The starting design is a 63-residue helical minibinder that lays its second and third helices against a mostly helical face of the target, a peptidylprolyl isomerase from Saprolegniaceae (possibly just one domain of it).

Target sequence: MGILGAKVELAEAWRVDGNAAFQTKQFARAKACYEQGLRLLSCPDMCTLAQAEVEVLRQRLAILHVNTAACHLQDPEMFAATECENHCSKALQLDPSNVKAWYRRSQVYVRVGDMDKAKHDIARATNLEPTNAMLRKEQAHIINLVAAEAKNRKQLYQGAF

Starting binder: MLRSLLKRFGSKAALILDMLDMVETERDWEIYRRFLEKHGATEADLDELEAEFRRRLREAADA

A model of the two together, with the target as the first chain:
């Protein structure tokens, strides 16, 4: 087994342990596990790898980023908006079809009050999984928040628009 | 201790020692120990690496 194969296998063991911690609501431990996997698989010389190896790394890194963001969203004491948003964005750079990354970034934007970005991201998630009722319900919720924000802004500025 | 690892793992020995820096808790050591056993580490190899892990852990607690 090559050095990359050893790193991938060990990062998978960290991910499995992180998932177990996540399921028991040990979100600090779960985050630490996922971050160890990210540290192990972050490869500055990725351009020297075969295309199949690059694809495996991109898929594994995207999952670890999305799982790290989930820890932020689940634990209010841990939540750091910029860090959580960066993880979601890294996952989307690696895999633009990652529904969980779009959904979770929309939730970061809801929490910080950027409803236009939240609307954009939840729409991307629903387009990727159009039969997912939870995503459609959240999209409707965000649309209502956008409408409420627009109405309040008009009333505050008294005819500014 | 490093010589024993070089005999068993060849060019991967440096990676194994570098990955030891990622082992911060007892649960982390359990994960890493299983990985090393799967890839041919002897009990002597594991004893040497555990001693180094315990040494690094004590130094981190004192810092």
């Amino acid at each position: 087994m090559g050095i990359l194969g050893a790193k991938v296998e060990l990062a998978e063991a960290w991910r499995v342990d992180g998932n177990a911690a996540f399921q028991t609501k040990q979100f600090a431990r779960a985050k630490a596990c996922y971050e160890q996997g990210l540290r192990l698989l972050s490869c500055p010389d990725m351009c020297t790898l075969a295309q199949a190896e690059v694809e495996v790394l991109r898929q594994r890194l995207a999952i670890l980023h999305v799982n790290t963001a989930a820890c932020h969203l689940q634990d209010p004491e841990m939540f750091a908006a910029t860090e959580c948003e960066n993880h979601c964005s890294k996952a989307l750079q690696l895999d633009p079809s990652n529904v969980k990354a779009w959904y979770r970034r929309s939730q970061v934007y809801v929490r910080v009050g950027d409803m236009d970005k939240a609307k954009h991201d939840i729409a991307r998630a629903t387009n990727l999984e159009p039969t997912n009722a939870m995503l459609r319900k959240e999209q409707a919720h965000i649309i209502n928040l956008v409408a409420a924000e627009a109405k309040n802004r008009k009333q505050l500025y008294q005819g500014a628009f | 201790m490093l010589r024993s690892l070089l005999k068993r793992f060849g060019s991967k020995a440096a990676l194994i020692l570098d990955m030891l820096d990622m082992v911060e808790t007892e649960r982390d050591w359990e994960i890493y120990r299983r990985f090393l056993e799967k890839h041919g580490a002897t009990e002597a190899d594991l004893d040497e690496l555990e001693a180094e892990f315990r040494r690094r852990l004590r130094e981190a607690a004192d810092a």

The binder's L15, M19, I31, Y32 and F35 cover a largely nonpolar strip that includes target A6, L10, A13 and W14, while binder M22 reaches target Q36, R39 and L40. Around this patch, binder R27, D28 and K38 form salt bridges with target D17, R29 and E9, respectively. All structures and effects on binding here are computed predictions, not measurements. Each round mutates the best design so far, called the template.

Problem: Binder M22 rests against target Q36, R39 and L40, and its backbone hydrogen-bonds to Q36. What does M22→A do?

Solution: The mutant is predicted to bind better and becomes the template. A22 only grazes target Q36 and R39, but binder D18 gains a salt bridge to target R39, and binder Y32 now meets target W14. Removing the long side chain may let the helices settle more favorably.

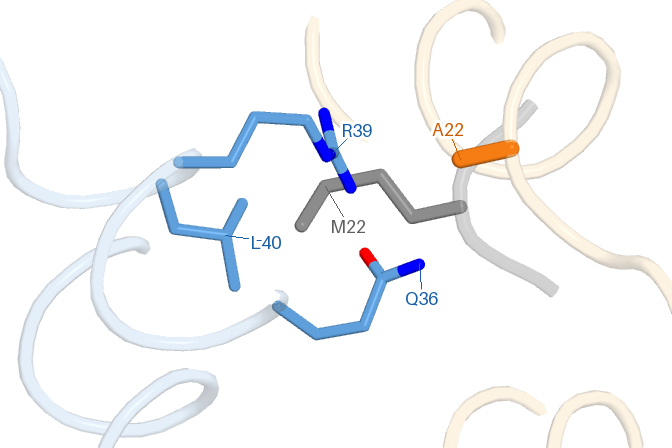
M22→A beside target Q36, R39 and L40, with the old side chain gray, the new one orange and target residues blue. Dashes in these pictures mark polar contacts in a single prediction; the description keeps to bonds found in a majority of the models.

Problem: Binder Y32 lies on target L10 and W14, and binder H39 hydrogen-bonds to target E9. Binder E30 and E50 make no lasting contact. How does E30→D + Y32→F + H39→N + E50→L fare?

Solution: Predicted binding is weaker, so the template stays. The binder sits differently, with F32 just brushing target L10 and N39 losing target E9. D30 and L50 remain out of contact. Either loss could matter, but the mutations are not separated here.

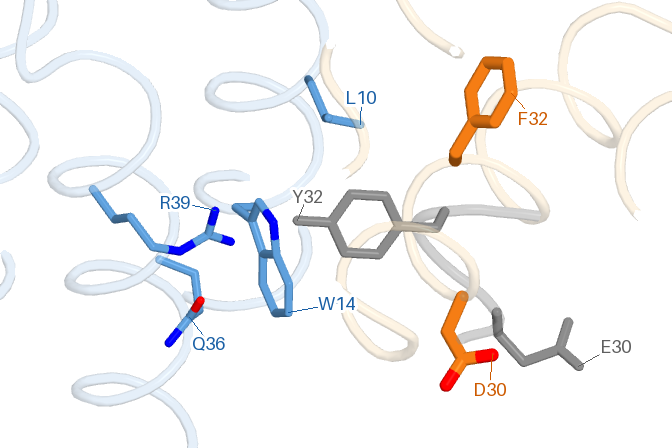
Y32→F and E30→D, with target L10, W14, Q36 and R39.

Problem: In the template, binder M19 no longer holds a steady contact with the target. What follows from M19→I?

Solution: It is predicted to destabilize the complex greatly and is dropped. The model finds no reliable placement for the binder, so contacts cannot explain the result. Isoleucine branches close to the backbone and may fit this particular arrangement poorly.

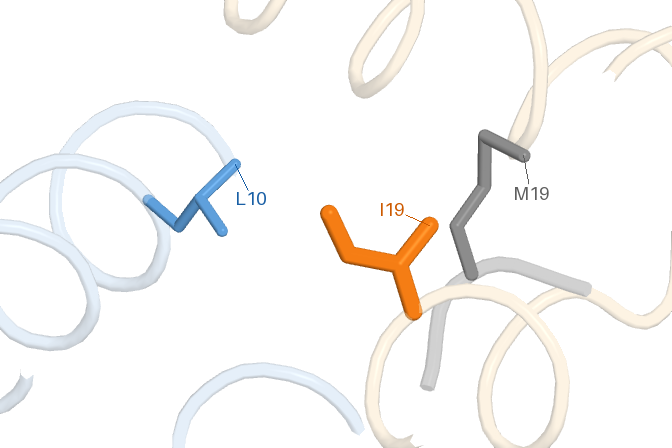
M19→I near target L10.

Problem: Binder Y32 covers target L10 and W14. What happens with Y32→F alone, which removes only a hydroxyl?

Solution: The predicted effect is negative, and Y32 stays. The bound position becomes uncertain. Tyrosine shows no hydrogen bond to the target, so the reason is unclear, but this mutation could account for some of the decline in round 2.

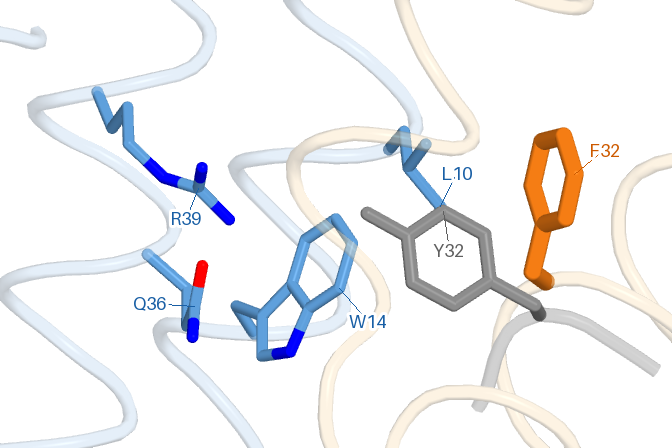
Y32→F, with target L10, W14, Q36 and R39.

Problem: Binder R27 pairs with target D17 but lies close to the like-charged target R29. Binder I31 touches target W14 and D17, binder Y32 touches target L10 and W14, and binder M19 has no steady partner. What about M19→I + R27→E + I31→T + Y32→P?

Solution: This combination is predicted to bind better, and all four mutations enter the template. I19 now packs against target L10, and P32 against target W14. T31 contacts target A13 and W14 while hydrogen-bonding to D17, a good match for a side chain with both a methyl and a hydroxyl. E27 only skims target R29, but the charge repulsion is gone. Binder D18 switches its salt bridge from target R39 to K7.

No single mutation can take the credit. M19→I was harmful alone, so its effect evidently depends on its neighbors; perhaps removing the tyrosine ring gives it access to target L10.

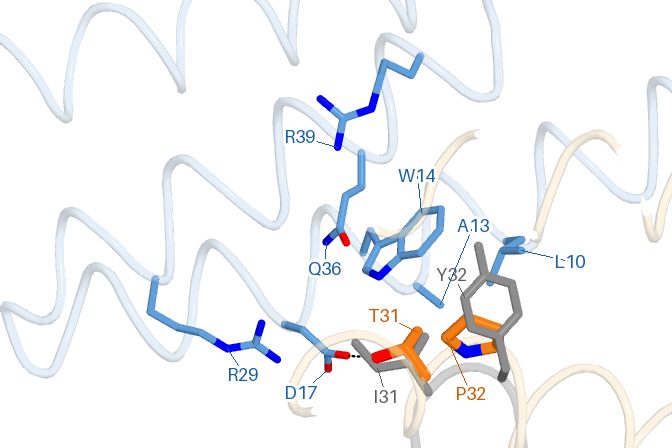
I31→T and Y32→P, with target residues including L10, A13, W14 and D17.

Problem: Binder D18 forms a salt bridge with target K7, and binder V23, in a loop, leans on target W14. What comes of D18→E + V23→G?

Solution: Predicted binding is much stronger, and the pair joins the template. E18 keeps the bridge to target K7, while G23 has only a faint contact with target Q36. Binder A22 leaves target W14 and L40, packs against R39 and hydrogen-bonds to Q36 through its backbone. Binder E27 gains a backbone hydrogen bond to target R29. A longer acid and a more flexible loop may together allow this reseating.

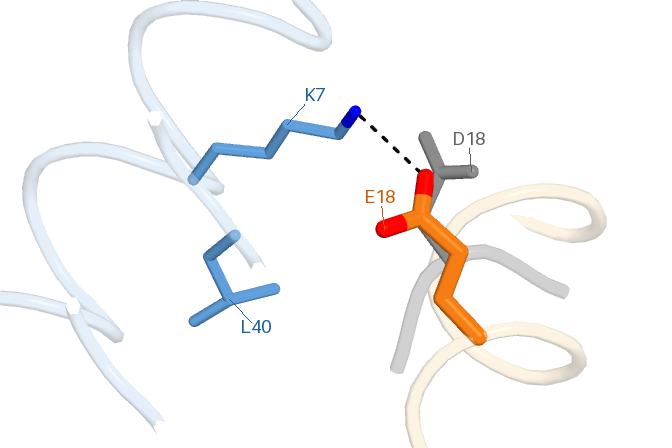
D18→E, with target K7 and L40.

Problem: Binder E18, E27 and R34 form salt bridges with target K7, R29 and D17, respectively, and binder D21 grazes target R39. How does E18→A + D21→E + E27→D + R34→N turn out?

Solution: It is expected to hurt badly and is discarded. None of the new residues holds a steady contact, and binder A22, F35 and H39 lose packing too. The broken salt bridges are the likely cause: alanine and asparagine have no charge, and aspartate may be too short to reach target R29.

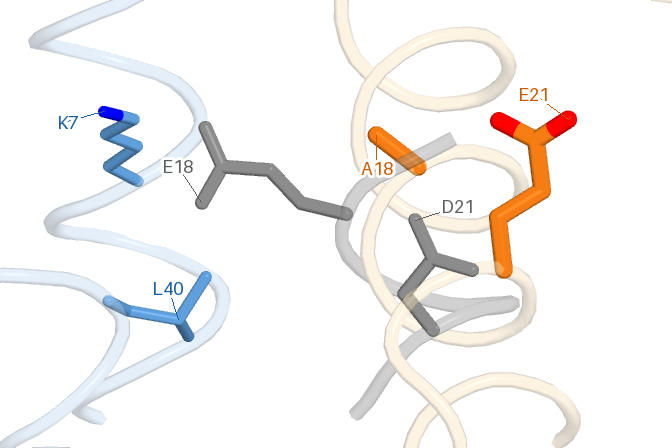
E18→A and D21→E, with target K7 and L40.

Problem: Binder I19 sits on target L10, binder A22 meets target Q36 and R39, and binder E27 and T31 bond to target R29 and D17, respectively. What is the effect of I19→M + A22→V + E27→R + T31→I?

Solution: The variant is predicted to bind far worse, leaving the template unchanged. M19 and V22 keep similar contacts. However, R27 puts a positive charge beside target R29, and I31 touches target D17 without being able to hydrogen-bond to it. Binder E18 also loses its bridge to target K7. The polar mismatches seem the likeliest explanation.

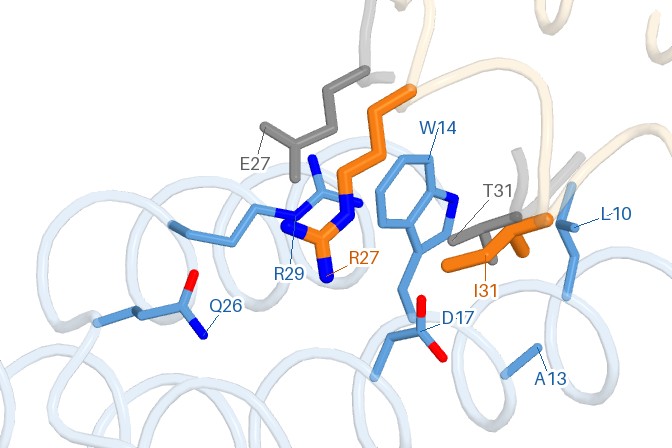
T31→I and E27→R, with target residues including A13, W14, D17 and R29.

Problem: Binder S11, in a loop, lightly touches target I3, and binder L20 has no lasting contact. What does S11→E + L20→I do?

Solution: The predicted effect is strongly negative, and neither is kept. E11 skims target M1, G2 and I3, while I20 stays out of contact. Farther away, binder A22 loses its hydrogen bond to target Q36, and binder D28 and H39 lose packing on target W14 and E9, suggesting that the whole binder shifts.

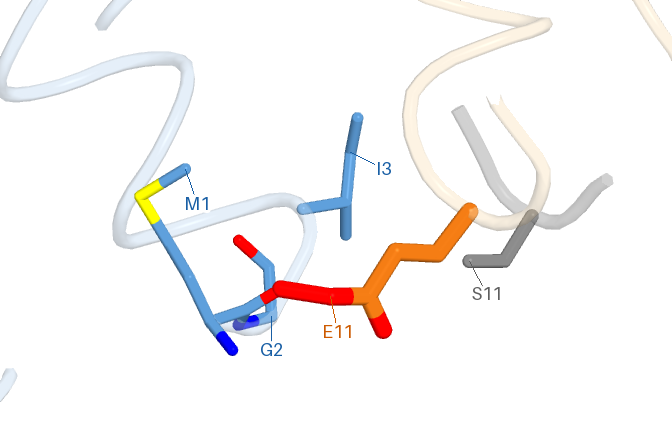
S11→E near target M1, G2 and I3.

Problem: Binder A22 bonds through its backbone to target Q36, binder E27 pairs with target R29, and binder T31 bonds to target D17. Binder D62 is off the interface. How does A22→T + E27→R + T31→V + D62→A compare?

Solution: Predicted binding is much weaker, and the template stands. T22 touches target R39 but lacks the Q36 bond, R27 keeps a backbone bond to target R29 without the salt bridge, and A62 touches nothing. Valine is shaped like threonine and preserves the packing at position 31, but has no hydroxyl for target D17. Shape alone appears insufficient, though the losses cannot be ranked.

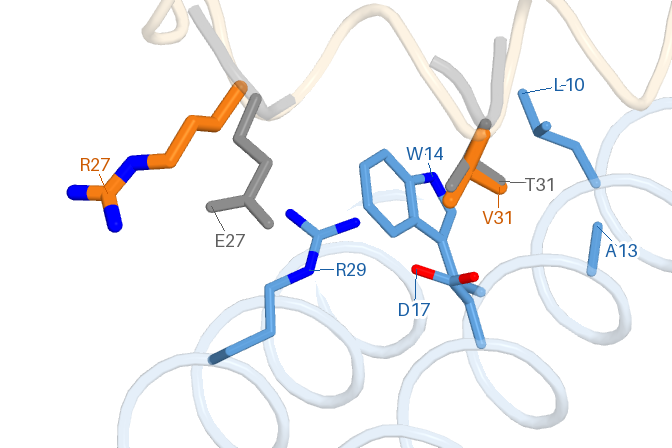
T31→V and E27→R, with target L10, A13, W14, D17 and R29.

Problem: Binder E18, E27 and T31 make polar links to target K7, R29 and D17, respectively, and binder P32 rests on target W14. What happens with E18→D + E27→R + T31→I + P32→Y, which restores their starting identities?

Solution: This is predicted to destabilize the complex severely and is not adopted. No dependable bound arrangement emerges. As in round 3, binder I19 is combined with R27, I31 and Y32, supporting the idea that isoleucine needs different neighbors.

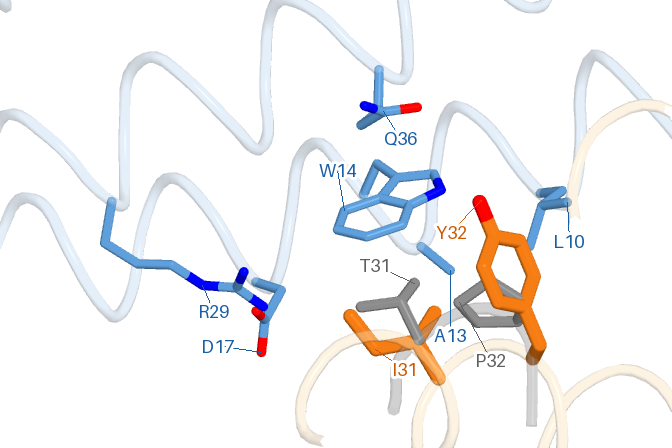
T31→I and P32→Y, with target residues including L10, W14 and D17.

Problem: Binder E27 and D28 both pair with target R29, and D28 also touches target W14. Binder R34 and K38 pair with target D17 and E9, respectively. What follows from E27→I + D28→S + R34→K + K38→E?

Solution: The mutant is predicted to bind much worse and is set aside. Its placement is too uncertain to read contacts from. Charge offers a plausible reason, since target R29 loses both acidic partners and target E9 would face another glutamate.

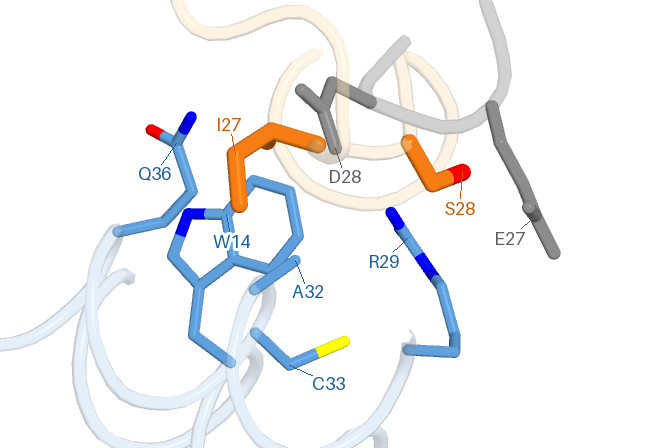
E27→I and D28→S, laid onto the template's pose, with target residues including W14, R29 and Q36.

Problem: Binder K12 brushes target M1, I3 and A6, and binder D21 brushes target R39. What does K12→L + D21→A change?

Solution: Predicted binding is about the same, so the template is retained. L12 grazes target A6, A21 makes no steady contact, and binder L15 gains packing on target L10. These charges at the rim seem to contribute little.

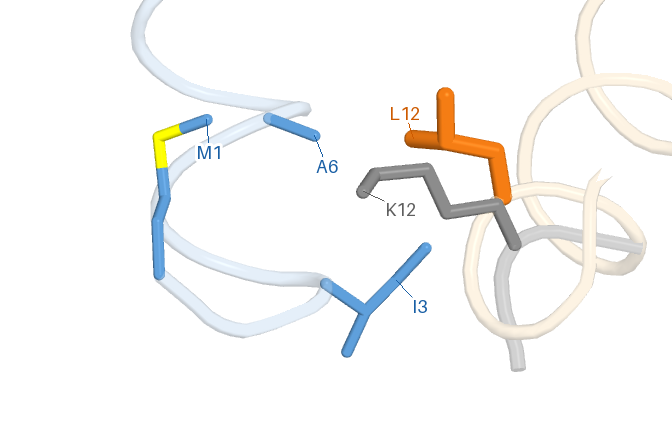
K12→L near target M1, I3 and A6.

Problem: Binder S11 has only a glancing contact with target I3. How does S11→E behave by itself?

Solution: It is expected to hurt greatly, and serine stays. E11 packs against target G2 and binder L15 gains target K7, but binder D28, F35 and H39 lose packing on target W14, A6 and E9, respectively. This mutation could explain round 9 without L20→I. A larger, charged residue by the target's N-terminus may tilt the binder or reshape its loop.

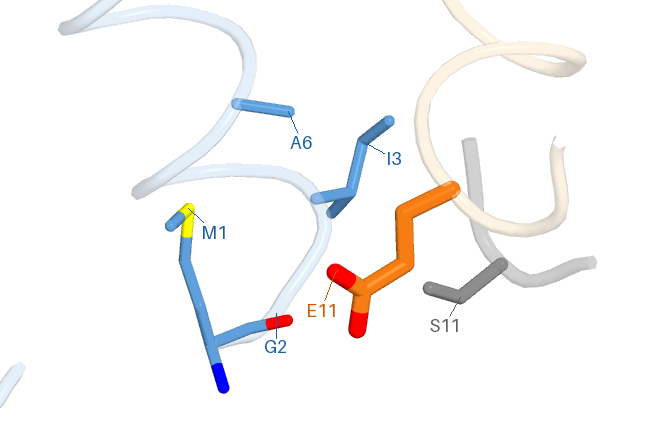
S11→E, with the template laid onto the new pose, near target M1, G2, I3 and A6.

Problem: Binder L5 has no steady target contact, and binder T25, in a loop, just reaches target R29. What about L5→V + T25→S?

Solution: The predicted effect is essentially neutral, and the template stays. V5 remains out of contact and S25 still skims target R29, consistent with conservative changes outside the main interface.

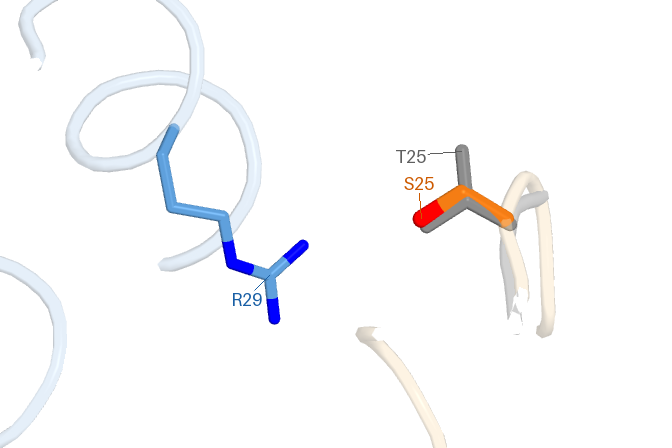
T25→S near target R29.

Problem: Binder I19 touches target L10, binder A22 meets target Q36 and R39, and binder R34 pairs with target D17. Binder F35 spans target A6, E9 and L10. How does I19→F + A22→N + R34→F + F35→W fare?

Solution: Predicted binding is far weaker, so the set is rejected. The model cannot place the binder with confidence. Bigger side chains at 19, 22 and 35 may crowd the interface, and phenylalanine cannot replace the salt bridge to target D17.

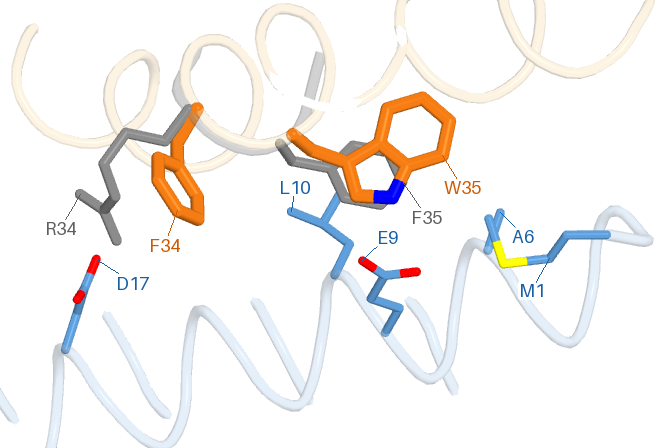
F35→W and R34→F, laid onto the template's pose, with target M1, A6, E9, L10 and D17.

Problem: Neither binder K7 nor binder E37 holds a contact with the target. What is the effect of K7→R + E37→A?

Solution: The variant is predicted to bind about as well as the template, which is kept. Neither new residue engages the target, which probably explains the tolerance.

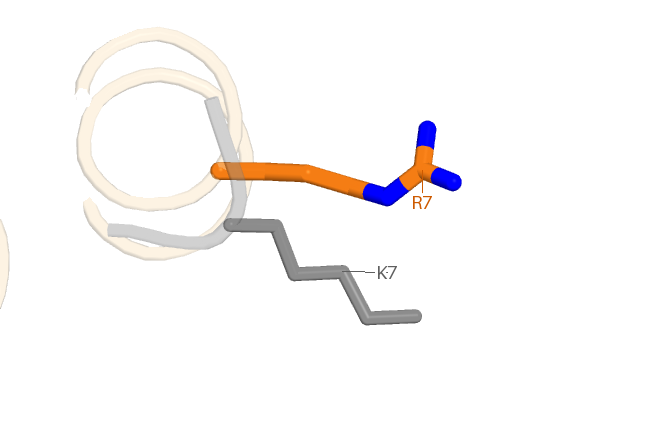
Binder K7→R, with no target residue close enough to be drawn.

Problem: Binder E24 grazes target Q36, and binder D28 touches target W14 and pairs with R29. Binder F35 covers target A6, E9 and L10, and binder K38 pairs with target E9. What comes of E24→Q + D28→E + F35→L + K38→R?

Solution: The predicted effect is strongly negative, and the mutations are dropped. With no trustworthy bound position, the cause is uncertain. Leucine may cover less than the aromatic ring, and the longer charged residues may misalign their salt bridges. Mutations that each look mild can be costly together.

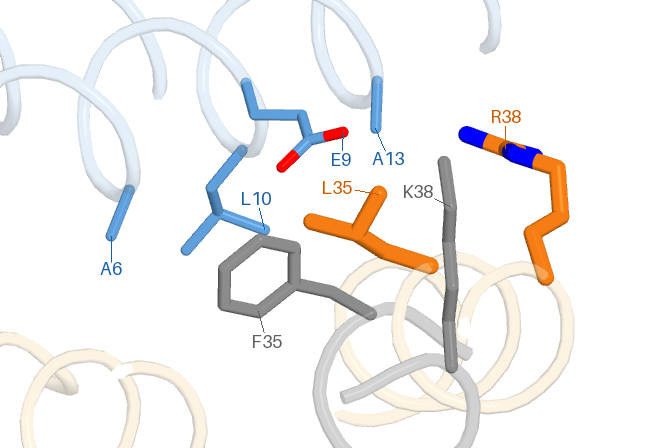
F35→L and K38→R, with target A6, E9, L10 and A13.

The best design overall is the template from round 6, carrying D18→E + M19→I + M22→A + V23→G + R27→E + I31→T + Y32→P. It is predicted to bind far better than the start, with a confidently modelled interface.

Final binder: MLRSLLKRFGSKAALILEILDAGETEEDWETPRRFLEKHGATEADLDELEAEFRRRLREAADA

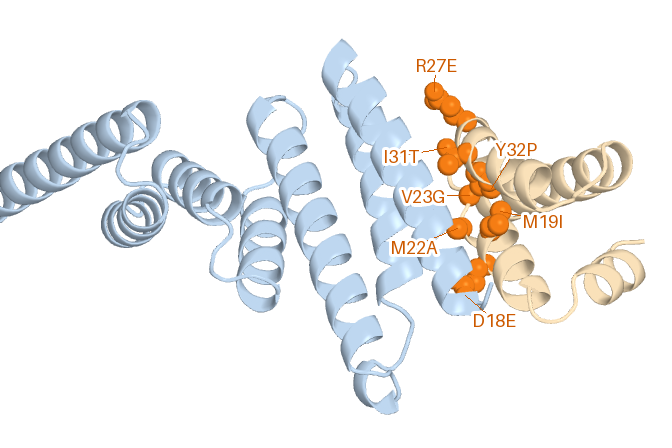
The whole final complex, with the target pale blue, the binder pale orange and side chains that differ from the start as orange spheres.

The predictions favor a compact nonpolar center: binder L15 on target A6, I19 on target L10, P32 on target W14, and the ring of F35 across target A6, E9 and L10. Binder position 31 appears to suit threonine, which packs on target A13 and W14 while hydrogen-bonding to D17. A small alanine at binder 22 lies by target Q36 and R39, followed by a flexible glycine at 23.

Around that center, the predictions favor complementary charges. Binder E18 meets target K7, binder E27 and D28 meet target R29, binder R34 meets target D17, and binder K38 meets target E9, helped by a hydrogen bond from binder H39. Most of these preferences come from grouped mutations, so they are best read as a set.

The predictions argue against glutamate at binder 11 and, less directly, against arginine at 27, a purely nonpolar residue at 31, added bulk in the center and removal of the salt bridges. Binder positions 5, 7, 12, 21, 25 and 37 appear tolerant of the substitutions tried.